# Minibinder variants against a HicB family antitoxin

The target was the HicB family antitoxin component of a toxin-antitoxin system from the Terrabacteria group.

Target sequence: MNKKDWYRYPAIFEYDDDGISISFPDLPGCLSCGDTEEEAVKMSKEALALHLYGLEQDKEDIPSPSHFQDIKPAPKQAIILVEVFMPPFRSNIENKAVKKTLTIPKWLDDLAQEHKVNYSHILQDALKEHLGVNDKRPE

Starting binder sequence: GLSKEEKRDRLRERLLAIVARAREQLKAAESEEELARIIEEATREMLAQDRKFRARYGLKEYARQVRREIQILFTGVIKEEEKEFAARQ

The two are predicted to dock like this:
Amino acid sequence: MNKKDWYRYPAIFEYDDDGISISFPDLPGCLSCGDTEEEAVKMSKEALALHLYGLEQDKEDIPSPSHFQDIKPAPKQAIILVEVFMPPFRSNIENKAVKKTLTIPKWLDDLAQEHKVNYSHILQDALKEHLGVNDKRPE
Amino acid sequence: GLSKEEKRDRLRERLLAIVARAREQLKAAESEEELARIIEEATREMLAQDRKFRARYGLKEYARQVRREIQILFTGVIKEEEKEFAARQ
């Protein structure tokens, strides 16, 4: 069973007055939404990656993507090609929280407690920056 | 007033009810076209509830959390009921 790193599927973006609804014809149950096209694209990638990860974990057959010619969009619908690169997503999910026992100087701990610092978030952000694995989108 | 968590839990309850109704409809389906229509209608209804929640409360991160949970559950229901449909053909 070989996992692919890249997947590409057509999504249907359905436009309403107050948002965009997203579904995938080839992947029943894969759904998302957004308030803008930029958000909808971002959310569609997240939903697609989650769905594909589930299929990979369950060792299910992954459906081949439909051709655009075989999809008949309704008047308020657009067909958008959604691409996902799976390795970062798999890493984030398989990164179950792990306890790390660390020692820091007392003066630093006192200051951090005074400012109500979330140690875990700061550590994770610092590690991602140091390792060059920052996946946060600009803006 | 409801807390943010209580508002999220109400959204979850509404979406779970849609999934439960869809499951019963899928059990009674007599064709692949009917399966597809039931899935499409449930999807549209859940996303409409999500839009109403976000429009009313704004709580986008809470809505996203619920959507992720529901996607996993709904996908599992669909797969199980598709298998059962195939078996009764």

All structures and binding effects described here were predicted by computation, not measured.

## 1. p.Gln71Leu

The replacement p.Gln71Leu, in binder helix 3, was expected to hurt greatly compared with the starting design. Gln71 had rested against target Cys30, Ala47 and Leu50 and made a hydrogen bond to the backbone of Ala47. With leucine, the binder could not be placed reliably. Leucine is similar in size but has no side-chain amide, so losing that bond was a plausible cause. The starting design remained the current lead.

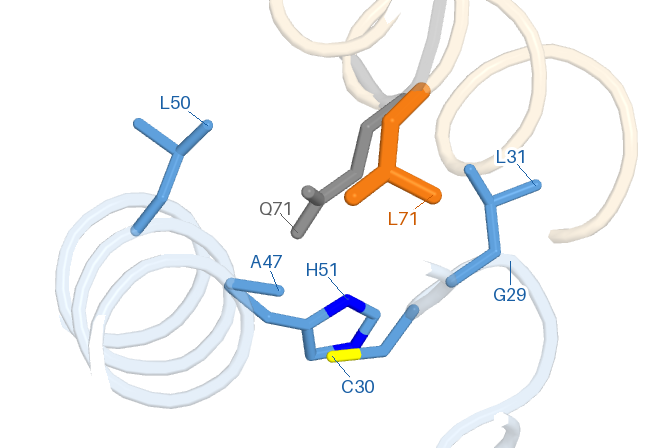
The p.Gln71Leu variant laid onto the earlier design's pose, with the old side chain gray, the new one orange, and target residues including Cys30, Ala47 and Leu50 blue. The close-ups each come from a single predicted structure, whose polar contacts are dashed; the description keeps to bonds found in a majority of the models.

## 2. p.Thr43Val

In binder helix 2, p.Thr43Val was far inferior by the score. Thr43 had lain against target Leu31, and the variant gave no dependable model of the complex. Valine keeps threonine's branched shape but exchanges its hydroxyl for a methyl group. That would ordinarily suit a leucine neighbor, so the contact did not explain the result.

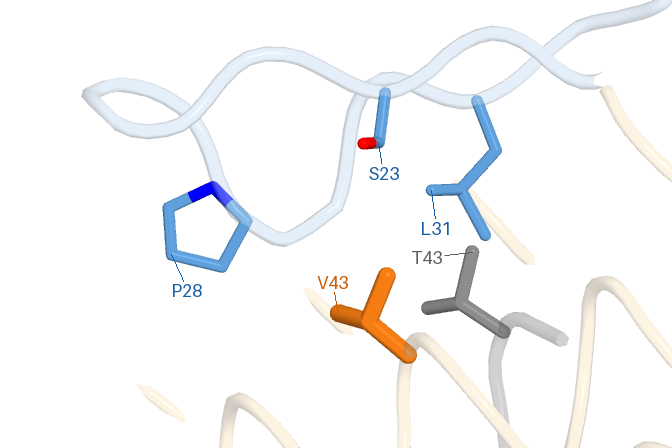
The p.Thr43Val replacement beside target Ser23, Pro28 and Leu31.

## 3. p.Arg51Ile

The helix 2 replacement p.Arg51Ile was expected to reduce affinity sharply. Binder Arg51 had formed salt bridges with target Asp16 and Asp18 and a hydrogen bond with target Ser21. No credible bound arrangement emerged with isoleucine. A short hydrocarbon side chain offers neither charge nor hydrogen bond donors, which probably left this acidic patch without a suitable partner.

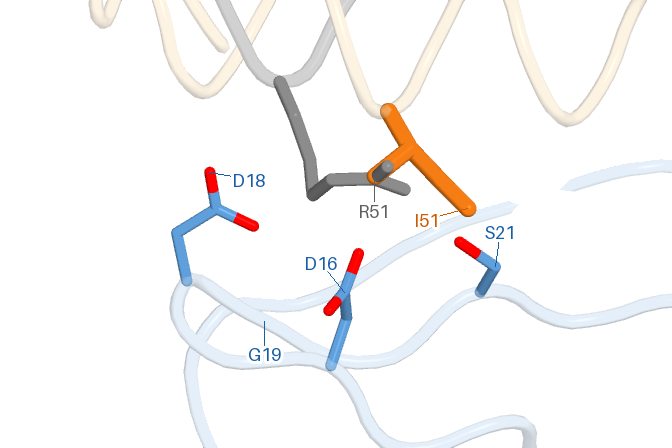
The p.Arg51Ile replacement with target Asp16, Asp18, Gly19 and Ser21.

## 4. p.Arg51Phe

At the same binder position, p.Arg51Phe was expected to hurt severely. Where arginine had engaged target Asp16, Asp18 and Ser21, phenylalanine left the binder's placement uncertain. Its ring is bulky but uncharged, suggesting that size could not stand in for arginine's polar interactions.

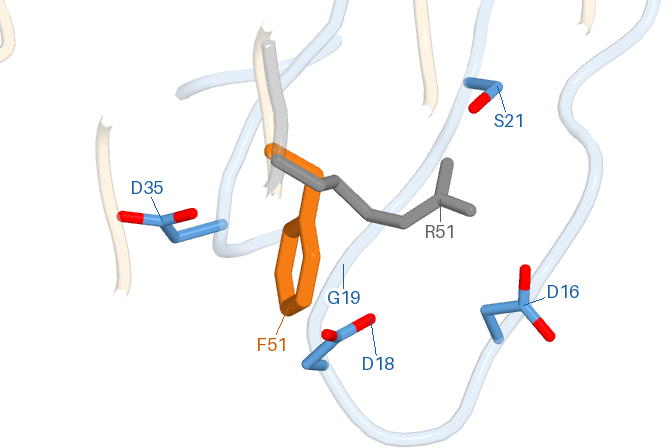
The p.Arg51Phe variant laid onto the earlier design's pose, near target Asp16, Asp18, Ser21 and Asp35.

## 5. p.Arg44Glu

With p.Arg44Glu in helix 2, the binder was far inferior to the current lead by the score. Arg44 had made a salt bridge with target Glu14, and the variant had no trustworthy docked position. Reversing the charge would bring two carboxylates together, so repulsion may have added to the cost of losing the bridge. The starting design was still the current lead.

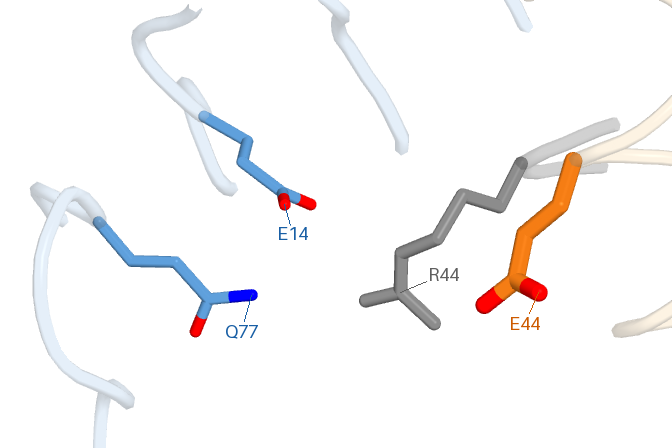
The p.Arg44Glu replacement near target Glu14 and Gln77.

## 6. p.Met46Ile

The helix 2 replacement p.Met46Ile was expected to enhance affinity. Binder Met46 had only grazed target Leu31, whereas isoleucine sat firmly against it. Elsewhere, binder Arg67 gained contact with target Leu31 and Ser32, and binder Thr75 gained a hydrogen bond to target His51, although binder Gln71 lost contact with target Leu50.

Isoleucine is branched and less flexible than methionine, and it may have offered Leu31 a better-defined hydrophobic surface. This variant became the current lead.

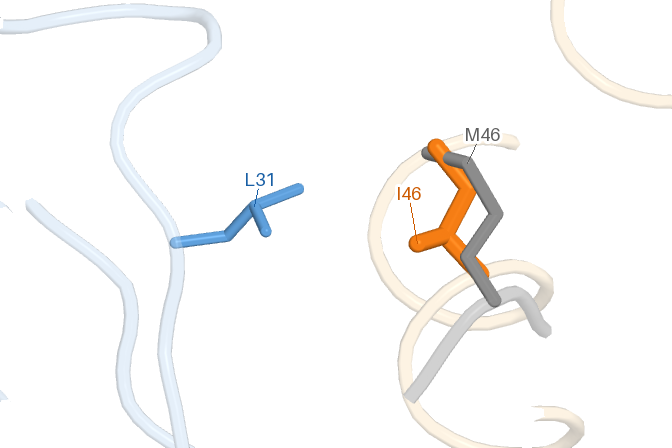
The p.Met46Ile replacement beside target Leu31.

## 7. p.Gln71Phe

Added to the Ile46 design, p.Gln71Phe was expected to reduce affinity greatly. In the current lead, binder Gln71 touched target Cys30 and Ala47 and retained its hydrogen bond to the Ala47 backbone. The phenylalanine variant could not be positioned with any certainty. Like leucine, phenylalanine cannot make that bond, and its ring may also have crowded the site.

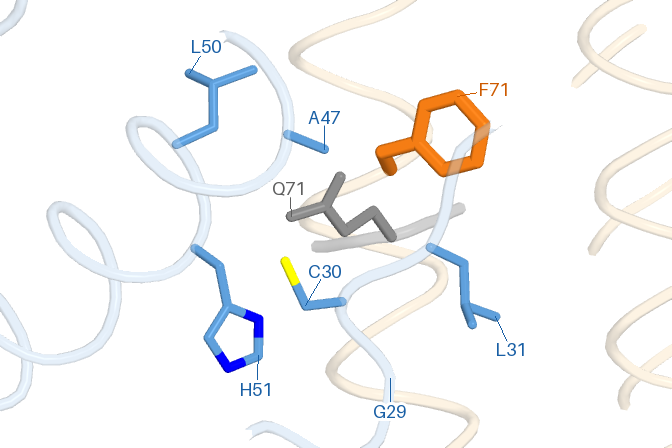
The p.Gln71Phe replacement among target Cys30, Ala47, Leu50 and His51.

## 8. p.Leu47Ala

The variant carrying p.Leu47Ala, in helix 2, was inferior by the score. Binder Leu47 had covered Ser21, Leu31 and Ser32 on the target's strands, while alanine only brushed Ser21. Trimming the side chain to a methyl group probably left this surface less well covered, with no polar group to offer in exchange.

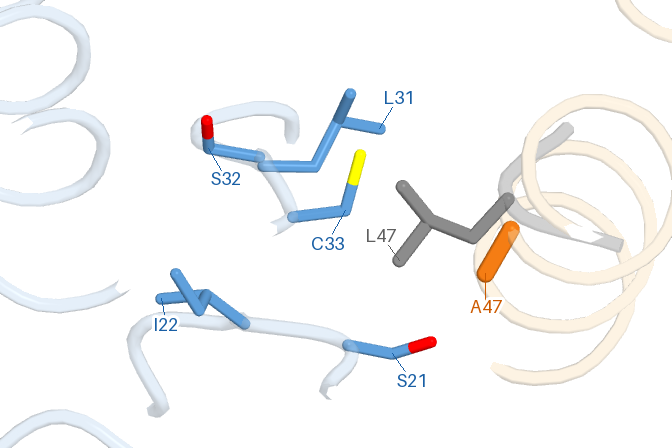
The p.Leu47Ala replacement facing target Ser21, Leu31 and Ser32.

## 9. p.Lys79Arg

In helix 3, p.Lys79Arg was expected to leave affinity about the same. Binder Lys79 had leaned on target Glu60. Arginine kept that contact, reached target Leu55 and formed a salt bridge with target Asp58, but the hydrogen bond between binder Thr75 and target His51 disappeared. The gains and the loss may have offset one another, and the replacement was not kept.

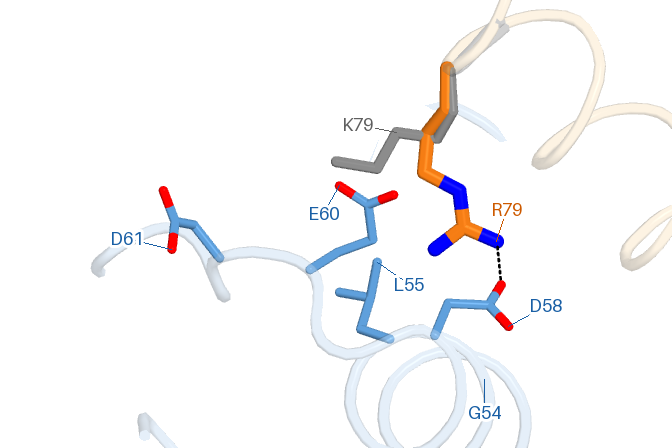
The p.Lys79Arg replacement with target Leu55, Asp58 and Glu60.

## 10. p.Leu47Glu

Back in helix 2, p.Leu47Glu was expected to hurt badly. Binder Leu47 had been seated on target Ser21, Leu31 and Ser32, and with glutamate no reliable complex was predicted. A likely reason was the cost of stripping water from a carboxylate when none of those residues could balance its charge.

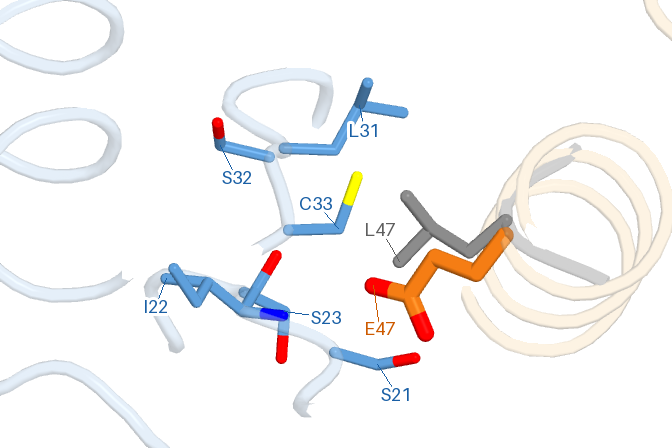
The p.Leu47Glu variant laid onto the earlier design's pose, opposite target Ser21, Leu31 and Ser32.

## 11. p.Arg68His

By the score, the helix 3 replacement p.Arg68His was roughly level with the current lead. Binder Arg68 had formed a salt bridge with target Glu46 and touched target Leu50, but it also lay near the like charge of target Lys96. Histidine contacted both Glu46 and Leu50 and made a hydrogen bond to Glu46. That bond, perhaps with less repulsion, may have made up for the salt bridge. Arg68 was retained.

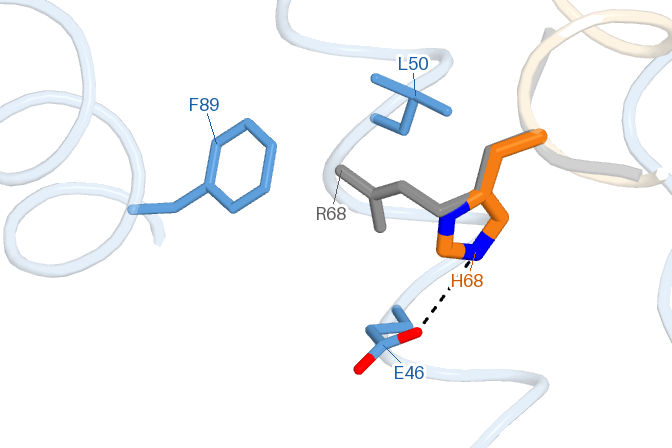
The p.Arg68His replacement near target Glu46, Leu50 and Phe89.

## 12. p.Ile46Asp

The helix 2 replacement p.Ile46Asp was far inferior by the score. Aspartate still met target Leu31, as isoleucine had. Binder Asp50 and Arg51 gained contact with target Cys33 and Asp16, respectively, while binder Ile39 parted from target Pro28 and binder Arg54 lost its salt bridge to target Asp35. Pressing a charge against a leucine was probably costly, since a contact can persist even when its chemistry is poorly matched.

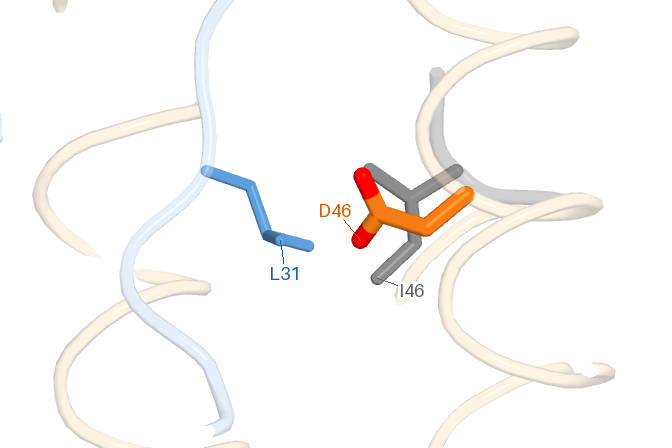
The p.Ile46Asp replacement beside target Leu31.

## 13. p.Asp50Leu

One turn along helix 2, p.Asp50Leu was expected to help. Binder Asp50 had made only glancing contact with target Cys33, and leucine lightly touched both Cys33 and Leu31. Binder Arg51 settled against target Asp16, binder Arg54 gained a salt bridge with target Glu39, and binder Arg67 gained a hydrogen bond to the backbone of target Leu31. Arg54 and Arg67 both lost contact with target Cys33, as binder Ile39 did with target Pro28.

Because leucine's own contacts were slight, the benefit may have come from removing a negative charge near an acidic target and letting nearby arginines rearrange. The design with Ile46 and Leu50 became the current lead.

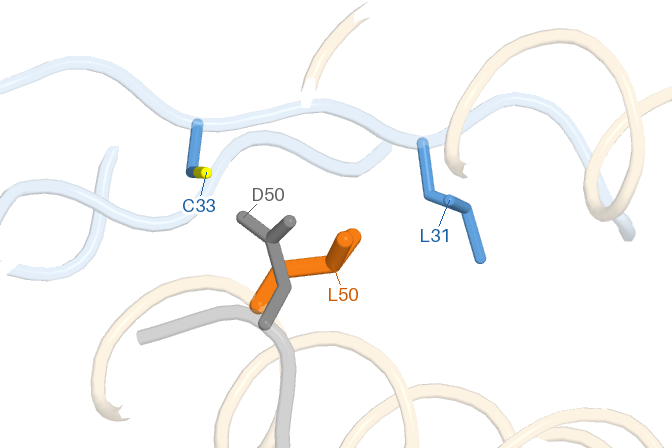
The p.Asp50Leu replacement with target Leu31 and Cys33.

## 14. p.Lys79Arg

On this new background, p.Lys79Arg was expected neither to help nor to hurt appreciably. Binder Lys79 already had a salt bridge with target Asp58 and lay against target Glu60, and arginine did the same. Binder Lys83 gained a salt bridge with Glu60, to no evident benefit. Either positive side chain appeared adequate, and Lys79 stayed.

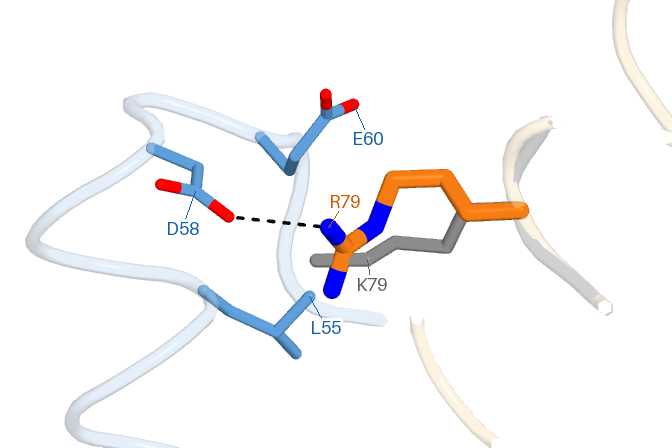
The p.Lys79Arg replacement beside target Leu55, Asp58 and Glu60.

## 15. p.Leu47Ser

The helix 2 replacement p.Leu47Ser was expected to leave affinity essentially unchanged. Leucine's close fit against target Ser21, Leu31 and Ser32 gave way to faint contacts with those residues and target Ile22, while binder Arg51 gained contact with target Cys33.

The contacts did not clearly explain why serine was tolerated when alanine had not been. Binder Leu50 may have made a large side chain less necessary, but the two small residues were never compared on the same background. Leu47 was kept.

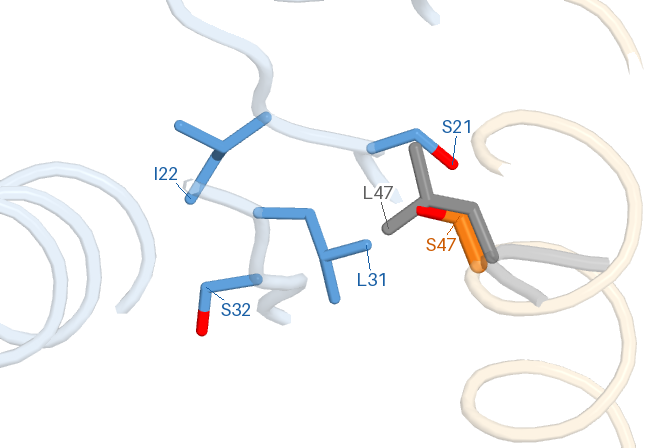
The p.Leu47Ser replacement facing target Ser21, Ile22, Leu31 and Ser32.

## 16. p.Arg51Phe

Applied to the current lead, p.Arg51Phe was expected to reduce affinity. The ring lay across target Asp18, Gly19, Ile20, Ser21 and Cys33, but arginine's salt bridges to Asp16 and Asp18 and its hydrogen bond to Ser21 were gone. Binder Arg54 gained contact with target Cys33, and binder Arg64 with target Glu46, while binder Leu47 drew away from target Ser21, and binder Arg67 from target Ala47. The penalty was milder than on the starting design, yet broad packing apparently could not replace the polar bonds. Arg51 was retained.

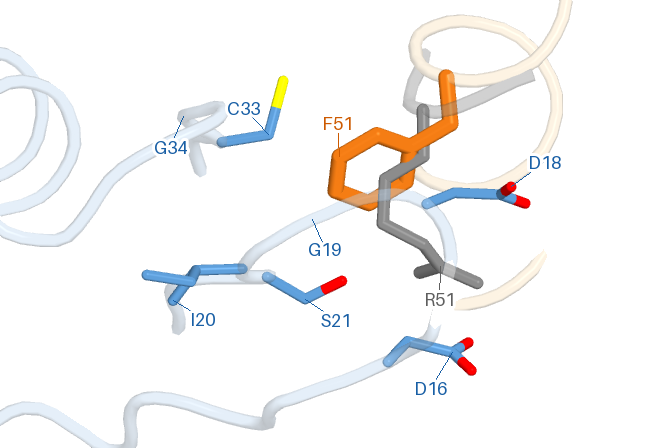
The p.Arg51Phe replacement among target Asp16, Asp18, Gly19, Ile20, Ser21 and Cys33.

## The resulting design and what this target wants

The best design overall was variant 13, which carried p.Met46Ile and p.Asp50Leu and was far superior to the start by the score. Its interface was predicted with confidence.

Final binder sequence: GLSKEEKRDRLRERLLAIVARAREQLKAAESEEELARIIEEATREILAQLRKFRARYGLKEYARQVRREIQILFTGVIKEEEKEFAARQ

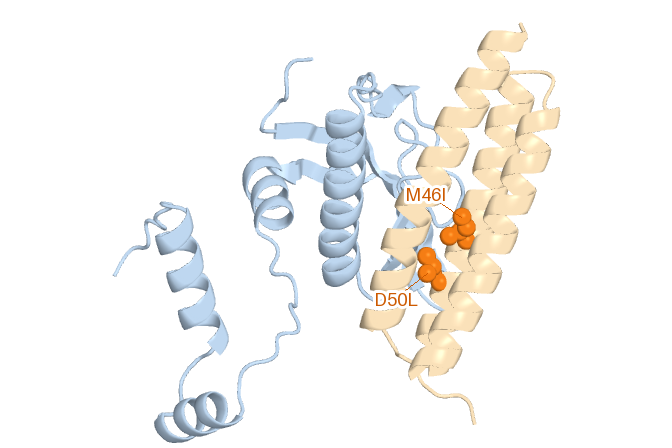
The whole final complex, with the target pale blue, the binder pale orange, and the side chains changed by p.Met46Ile and p.Asp50Leu as orange spheres.

The predictions favored a binder that met the target with helices 2 and 3 and presented an uncharged patch around target Leu31. On the binder, that meant threonine rather than valine at position 43, isoleucine at 46, and leucine at 47 and 50, although serine was tolerated at 47 alongside Leu50. Acidic side chains at 46, 47 and 50 were all less favorable than hydrophobic ones.

Around that patch, the predictions favored specific polar partners. Binder Arg51 matched target Asp16, Asp18 and Ser21, and binder Gln71 offered an amide to the backbone of target Ala47. Every hydrophobic replacement tried at these two positions was expected to hurt, as was reversing the charge of binder Arg44.

Binder Arg54 and Lys60 paired with target Asp35 and Glu39, and binder Arg64 and Arg67 with target Glu46, though none of these was varied. There was latitude at binder position 68, for arginine or histidine, and at 79, for lysine or arginine. Overall, the predictions favored positive charges opposite the target's acidic residues and an intact backbone hydrogen bond from Gln71, with carboxylates kept away from target Leu31.